Side-chain substitutions in a minibinder for an ApaG domain-containing protein

A lone tryptophan stood out at the chosen site on an ApaG domain-containing protein, a surface built mostly of β-strands and rich in serine and glycine. Variants of a 64-residue minibinder were evaluated against it. All structures and binding outcomes here came from computational prediction, and none was measured experimentally.

Target sequence: MVTKVTKGIKISVETKFEGSIYREHQLFQAFSYTITIENLSKDTIQLLNRFWEIRDALKLPEYVEGEGVIGKKPVIPPQQKHSYSSGCLLSSPIGSMNGYYEMLNFSTGKTFKVSIPNFKLSAPFILN

Starting binder sequence: QEKRSEARELLEILASAIKKGRDIKFEIGDEKFYLGPNFAKFLAEILEENPDIKDFSELFEFLQ

Predicted complex (target, then binder):
């Protein structure tokens, strides 16, 4: 588990190897990740957008952006948290992800970035 | 009359495999899947909640 705090917003990430998929004569490794977003600030915030850098050991970095997380733009009051799980495919058994969320602060009406700490993705069979 | 999408086919196979309660090895056409039951259930739930997802590539684009 990796954790980082940005402007009073705590991001924690847990990962899991979930299996393999053969598709179109190519092997992919499937990973899940669970992110917990805890609002330690005094202001209500809303997650608006996500931005990822996905590093696959056999490929150039891939960049992903999108609205919300799992189809939602959660509103998180002070001292509350939101958790969600999602997934990622790599063509290699090793990689990593990092990025940030764009958040809205309801008290200021302004957006700000919250860093997602870099986390590694590795399939257990490569550790032997 | 609607044509079945790849995502609907995947959902049906995942649902059947989950009912069997085992680690899941299944095939769709020439594709092979080796997934744990909890992740298979998670994927099935995503597909059920998001009928606009039409194929496997869109599924992982949505997740990422």
């Amino acid at each position: 588990m990796v954790t980082k705090v940005t402007k009073g917003i705590k991001i924690s990430v847990e990962t899991k190897f979930e299996g393999s998929i053969y598709r179109e004569h190519q092997l992919f490794q499937a990973f899940s990740y669970t992110i917990t977003i805890e609002n330690l600030s005094k202001d209500t915030i809303q997650l608006l957008n996500r931005f990822w850098e996905i590093r696959d050991a056999l490929k150039l970095p891939e960049y992903v952006e999108g609205e919300g997380v799992i189809g939602k733009k959660p509103v998180i009051p002070p001292q509350q948290k939101h958790s969600y799980s999602s997934g990622c495919l790599l063509s290699s058994p090793i990689g990593s992800m990092n990025g940030y969320y764009e958040m809205l602060n309801f008290s200021t009406g302004k957006t700000f970035k919250v860093s997602i700490p870099n986390f590694k993705l590795s399939a257990p069979f490569i550790l032997n | 009359q609607e044509k079945r999408s790849e995502a609907r086919e995947l959902l049906e196979i995942l649902a059947s495999a989950i009912k069997k309660g085992r680690d899941i090895k299944f095939e769709i056409g020439d594709e092979k899947f080796y997934l744990g039951p909890n992740f298979a259930k998670f994927l099935a739930e995503i597909l059920e909640e998001n009928p606009d997802i039409k194929d496997f590539s869109e599924l992982f684009e949505f997740l990422q």

In the starting model, the binder's C-terminal Gln64 hydrogen-bonded through its backbone to that tryptophan, target Trp52, and to target Arg50. The binder's second strand and the following loop paired with target residues Glu18 to Tyr22, while phenylalanines from its second and third helices rested on the adjoining surface. At each step a script made substitutions in the running best, initially the starting design, and the variant was compared with it.

Step 1. With Glu6→Lys/Phe33→Trp/Phe60→Leu, the binder was predicted to bind far worse. In the starting design, Glu6 in the first helix formed a salt bridge with target Arg23, Phe33 in the second strand lay against target Ile21, and Phe60 in the third helix covered target Gly87, Cys88 and Leu89. The variant could not be placed reliably on the target. Charge reversal near the arginine and resizing of the hydrophobic side chains were all plausible causes.

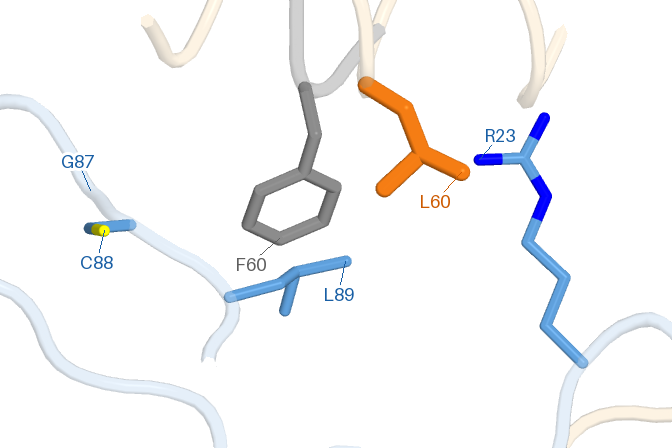
Phe60→Leu near target Gly87, Cys88 and Leu89, with the old side chain gray, the new one orange and target residues blue, as in all close-ups. In every panel, a dashed line is a polar contact in that particular model; a bond that most other predictions lack is treated as absent in the text.

Step 2. Glu31→Val/Ser57→Asp ranked better. Glu31, in the second strand, had paired with target Arg23 but also sat near the like charge of target Glu24. Valine still leaned on the arginine, without that repulsion. In the third helix, Ser57 had only grazed Arg23, whereas Asp57 formed a salt bridge with it. Binder Glu6 lost its own bridge to Arg23, and binder Phe60 reached target Ile21. Relocating the acid away from Glu24 may have helped, although neither substitution was tested alone. This variant became the running best.

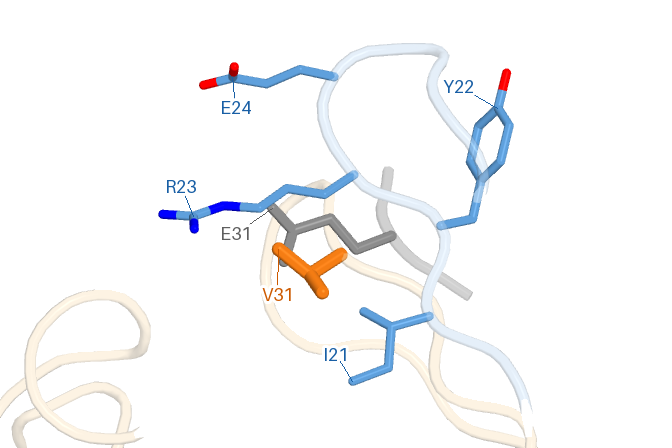
Glu31→Val beside target Ile21, Tyr22, Arg23 and Glu24.

Step 3. For Phe39→Gln/Phe56→Tyr, the predicted effect was strongly negative, and no dependable binding pose emerged. Phe39, in the second helix, had rested on target Glu18 and Ser32, while Phe56, in the third, made only marginal contact with target Arg23. Glutamine removed a broad, flat ring from the interface, which may have mattered, but the hydroxyl added at position 56 could also have been poorly accommodated.

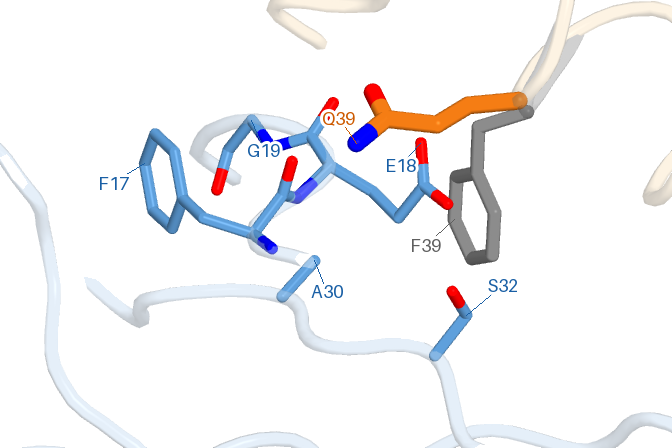
Phe39→Gln, overlaid on the earlier design's pose, near target Glu18, Ala30 and Ser32.

Step 4. Val31→Gln/Phe39→Glu was expected to reduce affinity sharply. The model gave no trustworthy placement, so the contacts of Val31 with target Arg23 and of Phe39 with target Glu18 and Ser32 had no counterparts to inspect. Both substitutions made a hydrophobic side chain polar, and Glu39 would probably have brought a negative charge up against Glu18.

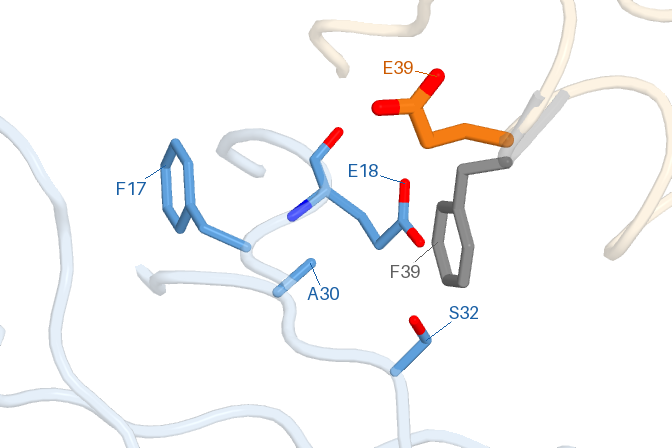
Phe39→Glu, overlaid on the earlier design's pose, near target Glu18, Ala30 and Ser32.

Step 5. The variant Asp30→Thr/Phe60→Tyr/Leu63→Thr ranked far worse, and its position on the target was uncertain. Asp30, in a loop, had hardly reached target Tyr22. The other positions were more engaged: Phe60 contacted target Ile21 and Leu89, while Leu63 lay over target Gly87 and hydrogen-bonded through its backbone to Ser86 and Gly87. New hydroxyls may have suited these nonpolar contacts poorly, and β-branched threonine could have strained the end of the third helix.

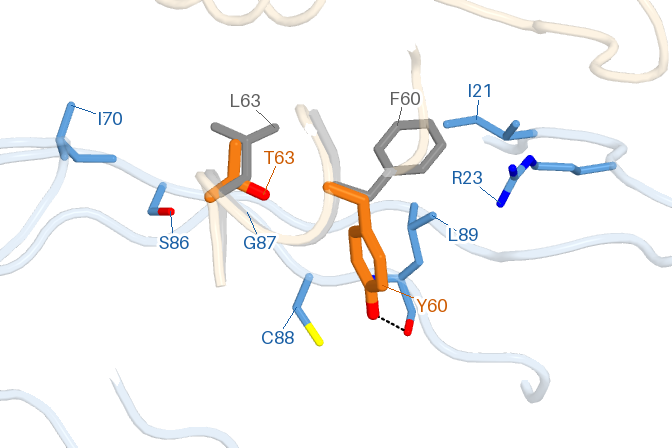
Leu63→Thr and Phe60→Tyr near target Ile21, Ser86, Gly87 and Leu89.

Step 6. Predicted affinity decreased greatly with Asn38→Trp/Phe62→Tyr/Leu63→Tyr. In the second helix, Asn38 had only brushed target Lys16, whereas tryptophan spread over target Glu18, Ser32 and Ser85. However, Tyr62 did not maintain the packing of Phe62 on the target loop at Ile70 and Gly71, and Tyr63 stayed on target Gly87 but lost the backbone hydrogen bond to it. Binder Phe39 shifted from target Ser32 to Ala30, and binder Phe42 left target Ser85. The new surface at position 38 apparently did not compensate, and the bulky indole may itself have displaced its neighbors.

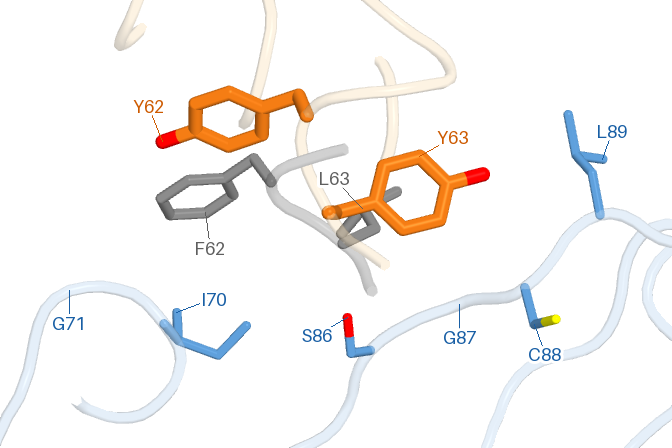
Leu63→Tyr and Phe62→Tyr near target Ile70, Gly71, Ser86 and Gly87.

Step 7. After Val31→Tyr/Phe39→Ile, the binder was predicted to bind much worse, with no credible docked arrangement. Isoleucine kept position 39 hydrophobic but could not offer target Glu18 and Ser32 a flat aromatic face, suggesting that shape mattered there as well as hydrophobicity. The much larger side chain at position 31, beside target Arg23, remained an alternative explanation.

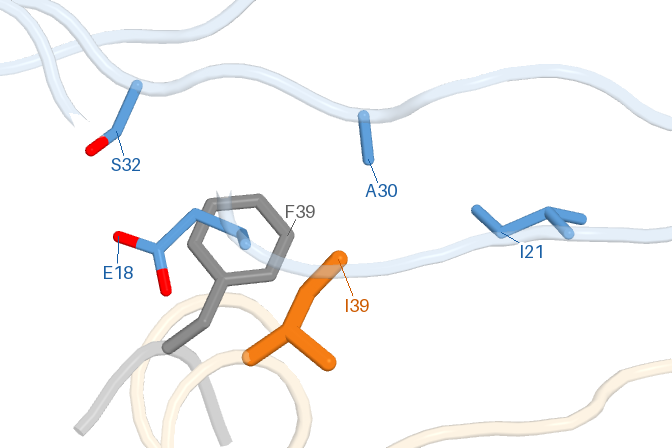
Phe39→Ile near target Glu18, Ala30 and Ser32.

Step 8. Phe39→Pro/Phe62→Trp had a large negative predicted effect, leaving the complex ill-defined. Proline removed the ring that had met target Glu18 and Ser32 and, lacking an amide hydrogen, may have disturbed the second helix. Tryptophan may also have been too large for the spot that Phe62 had occupied against target Ile70 and Gly71.

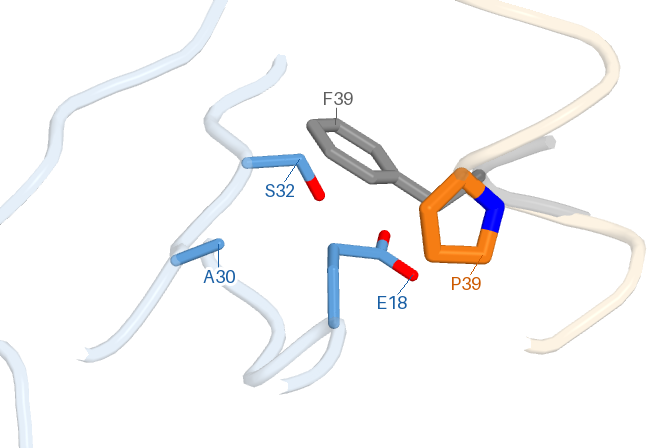
Phe39→Pro, overlaid on the earlier design's pose, near target Glu18, Ala30 and Ser32.

Step 9. The pair Phe33→Tyr/Ile46→Lys ranked far below the running best. Phe33 had packed against target Ile21, and Ile46, in the second helix, against target Ile70. The variant had no reliable pose. Introducing a hydroxyl and a charge at these hydrophobic contacts could have cost hydration without providing polar partners in return.

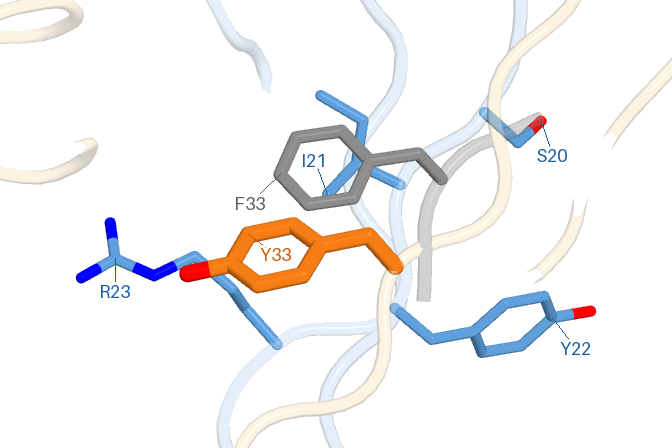
Phe33→Tyr beside target Ser20, Ile21, Tyr22 and Arg23.

Step 10. Tyr34→Phe/Phe56→Tyr/Leu63→Glu was expected to reduce affinity severely, and the model did not settle on a binding mode. Tyr34 had paired with target Ser20 through its backbone and packed against it, both of which phenylalanine could in principle have done. Glu63 seemed a likelier liability, since it placed a charge where leucine had covered target Gly87. However, Tyr56, near target Arg23, had also been present in step 3 and could not be excluded.

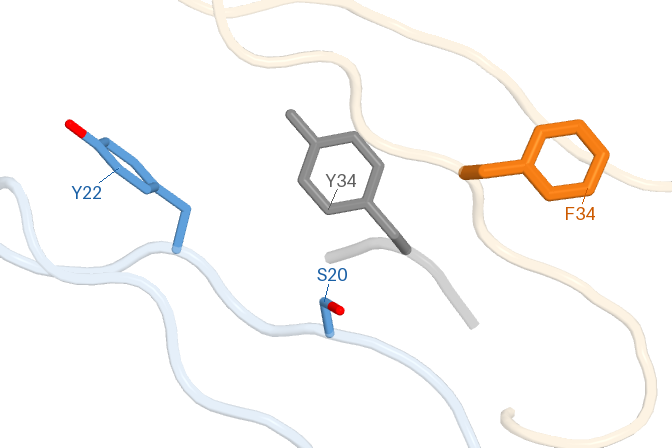
Tyr34→Phe, overlaid on the earlier design's pose, beside target Ser20 and Tyr22.

Step 11. With Ile46→Val/Asp57→Arg, predicted affinity decreased. The shorter Val46 no longer held contact with target Ile70, and Arg57 found no lasting partner in place of the salt bridge from Asp57 to target Arg23. Binder Phe56 gained packing on target Arg23 and Leu89, but binder Gly36 lost its backbone bond to target Glu18. The result was consistent with a preference for an acid at position 57 and a longer aliphatic side chain at 46, without separating the two.

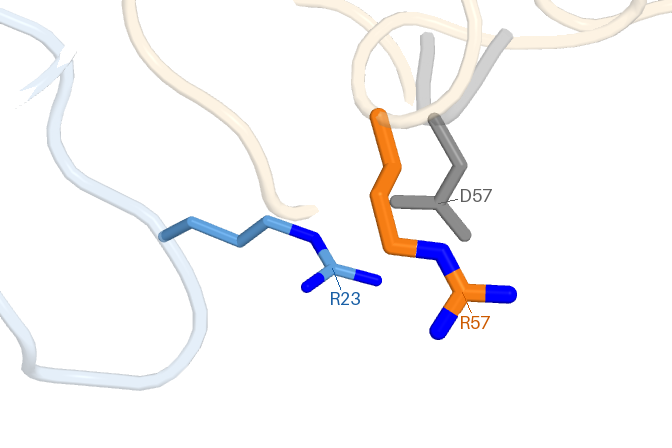
Asp57→Arg near target Arg23.

Step 12. The binder carrying Lys32→Ile/Asn38→Arg/Phe42→Ile was predicted to bind better. Ile32, a residue type well suited to strands, preserved the backbone pairing and packing of Lys32 with target Tyr22. Arg38 reached much further than asparagine, forming a salt bridge with target Glu18 and a hydrogen bond to target Ser32, despite lying against the like-charged target Lys16. Ile42 kept contact with target Ser85 but gave up Ser86, and binder Phe39 extended onto target Ala30. The arginine was the most visible gain, though its contribution was not isolated. All three substitutions were carried forward.

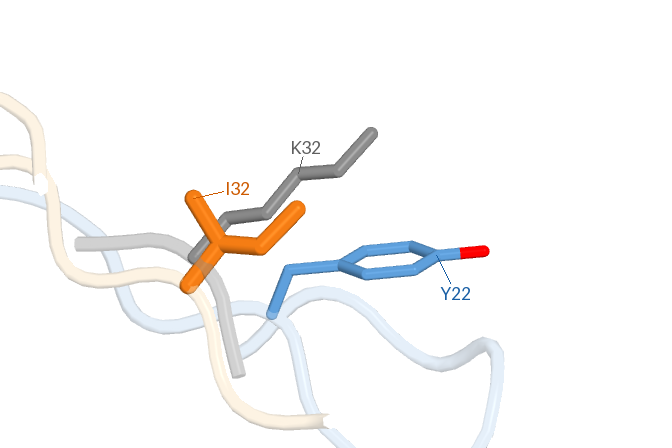
Lys32→Ile beside target Tyr22.

Step 13. Arg38→Asn/Phe60→Tyr ranked much worse. Asn38 hydrogen-bonded to target Glu18 but could not replace the salt bridge, and the bond to target Ser32 disappeared. Tyr60 stayed on target Leu89 and bonded to its backbone, yet lost the contact that phenylalanine had made with target Ile21. The added hydrogen bonds apparently did not repay the lost charge pairing and hydrophobic packing.

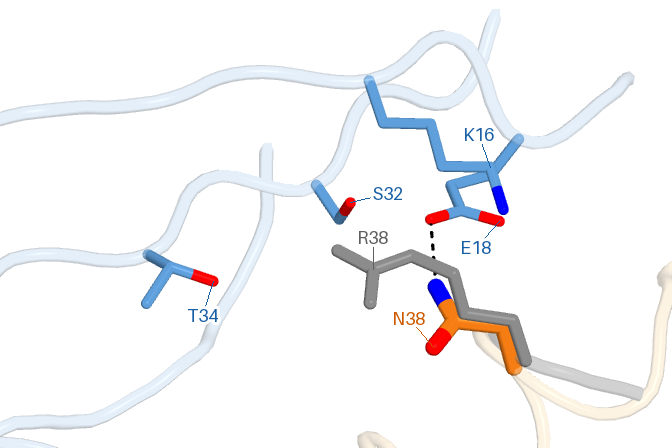
Arg38→Asn near target Lys16, Glu18, Ser32 and Thr34.

Step 14. For Gly36→Thr/Gln64→Lys, the predicted effect was positive. Gly36, in the loop after the second strand, had retained little contact with target Glu18. Threonine restored the backbone pairing and added packing and further hydrogen bonding to that residue. Lys64 kept the terminal backbone bonds to target Arg50 and Trp52 and the packing on target Ile54 and Val64, while adding a salt bridge with target Glu62. Binder Phe39 also reached target Gly87, although binder Glu61 came near the like charge of Glu62. Either substitution could have contributed, and both entered the running best.

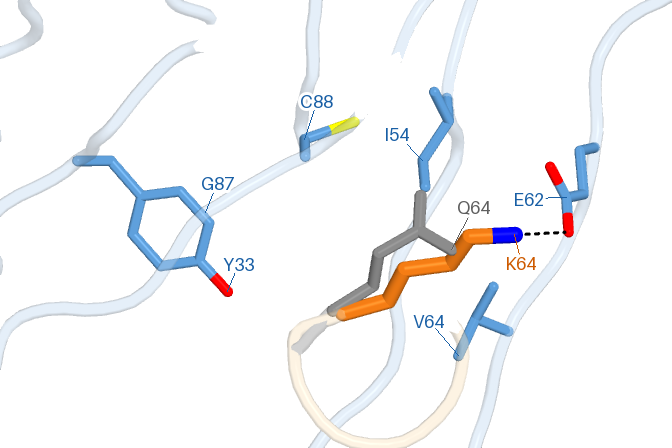
Gln64→Lys near target Tyr33, Ile54, Glu62 and Val64.

Step 15. Lys19→Glu/Arg22→Glu left predicted affinity essentially unchanged. Neither position, in the first helix and the loop after it, touched the target consistently before or after substitution, which probably explained why reversing their charges mattered so little. The running best was retained.

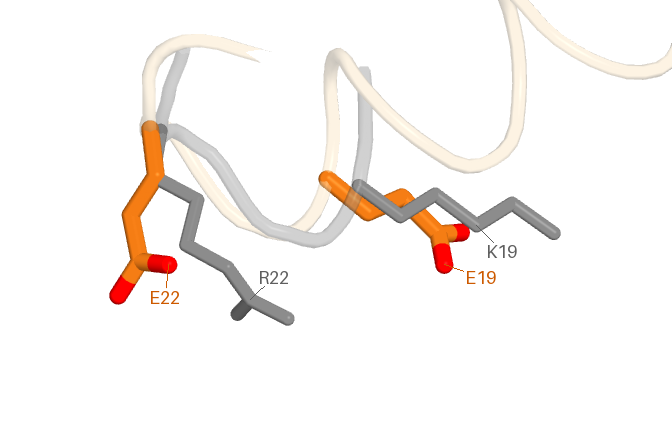
Lys19→Glu and Arg22→Glu, with no target residue close enough to be drawn.

Step 16. The combination Phe26→Ser/Tyr34→Asp/Leu35→Val was predicted to bind far worse. Asp34 kept the backbone pairing with target Ser20 but lost the packing that tyrosine had supplied. Val35 packed on target Ile21, which leucine had only skimmed, and binder Phe39 withdrew from target Gly87. Position 26, in the first strand, had no persistent target contact in either form. These modest changes did not fully explain so large a drop, and removing Phe26 may have weakened the binder's own core.

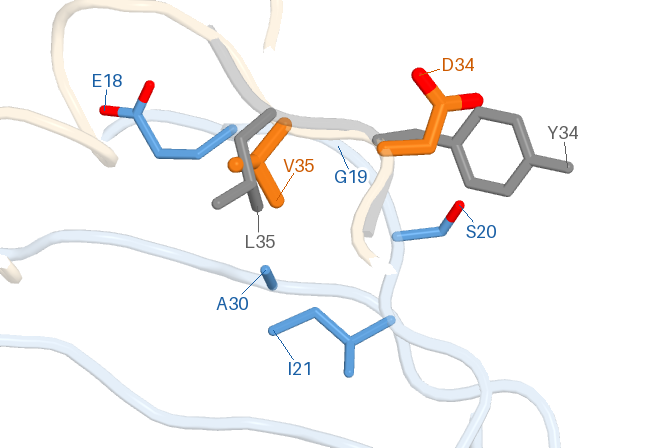
Leu35→Val and Tyr34→Asp beside target Glu18, Gly19, Ser20 and Ile21.

Step 17. Predicted affinity decreased steeply with Ile32→Ala/Phe39→Thr/Glu61→Ile, and no pose could be assigned with confidence. Alanine offered less surface to target Tyr22, and threonine was probably too small to span target Glu18, Ala30, Ser32 and Gly87 as Phe39 had. Any relief from removing Glu61, near target Glu62, was apparently outweighed.

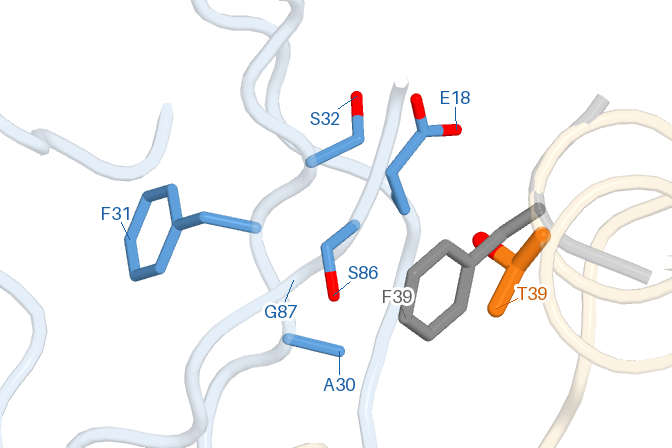
Phe39→Thr, overlaid on the earlier design's pose, near target Glu18, Ala30, Ser32 and Gly87.

The best design overall was that of step 14, which carried Glu31→Val/Lys32→Ile/Gly36→Thr/Asn38→Arg/Phe42→Ile/Ser57→Asp/Gln64→Lys. It ranked far better than the starting design, and its interface was predicted with confidence.

Final binder sequence: QEKRSEARELLEILASAIKKGRDIKFEIGDVIFYLTPRFAKILAEILEENPDIKDFDELFEFLK

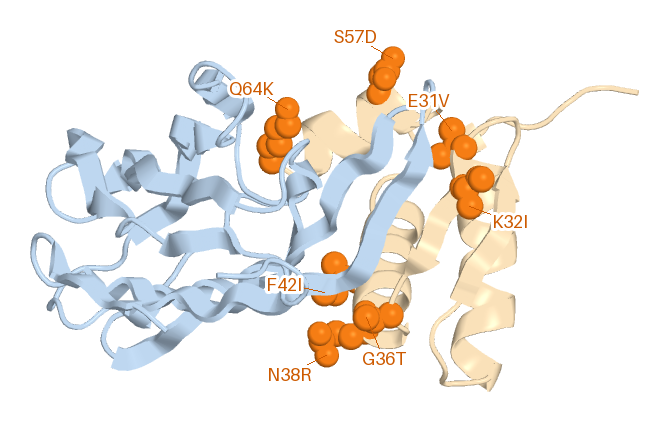
The final complex, with the target pale blue, the binder pale orange and side chains that differ from the start shown as orange spheres.

Overall, the predictions favored a binder that paired its backbone with target Glu18, Ser20 and Tyr22 and anchored its C-terminus at target Arg50 and Trp52. Hydrophobic side chains filled out the interface: binder Phe39 over target Glu18, Ala30, Ser32 and Gly87; Phe33 and Phe60 on target Ile21, with Phe60 also on Leu89; Ile46 and Phe62 on target Ile70; and Leu63 on target Gly87. Along the paired strand, the favored binder side chains were Val31, Ile32, Tyr34 and Thr36. Complementary charges surrounded these contacts, with binder Asp57 facing target Arg23, Arg38 facing Glu18, Lys64 facing Glu62 and Glu49 facing Lys72.

The predictions disfavored variants that replaced Phe39, swapped the other interface phenylalanines for tyrosine or tryptophan, put a polar side chain at binder position 63, or removed the charge pairing at positions 38 and 57. Because substitutions were always made in groups, these preferences were inferences, best supported where the pattern recurred, as it did at Phe39.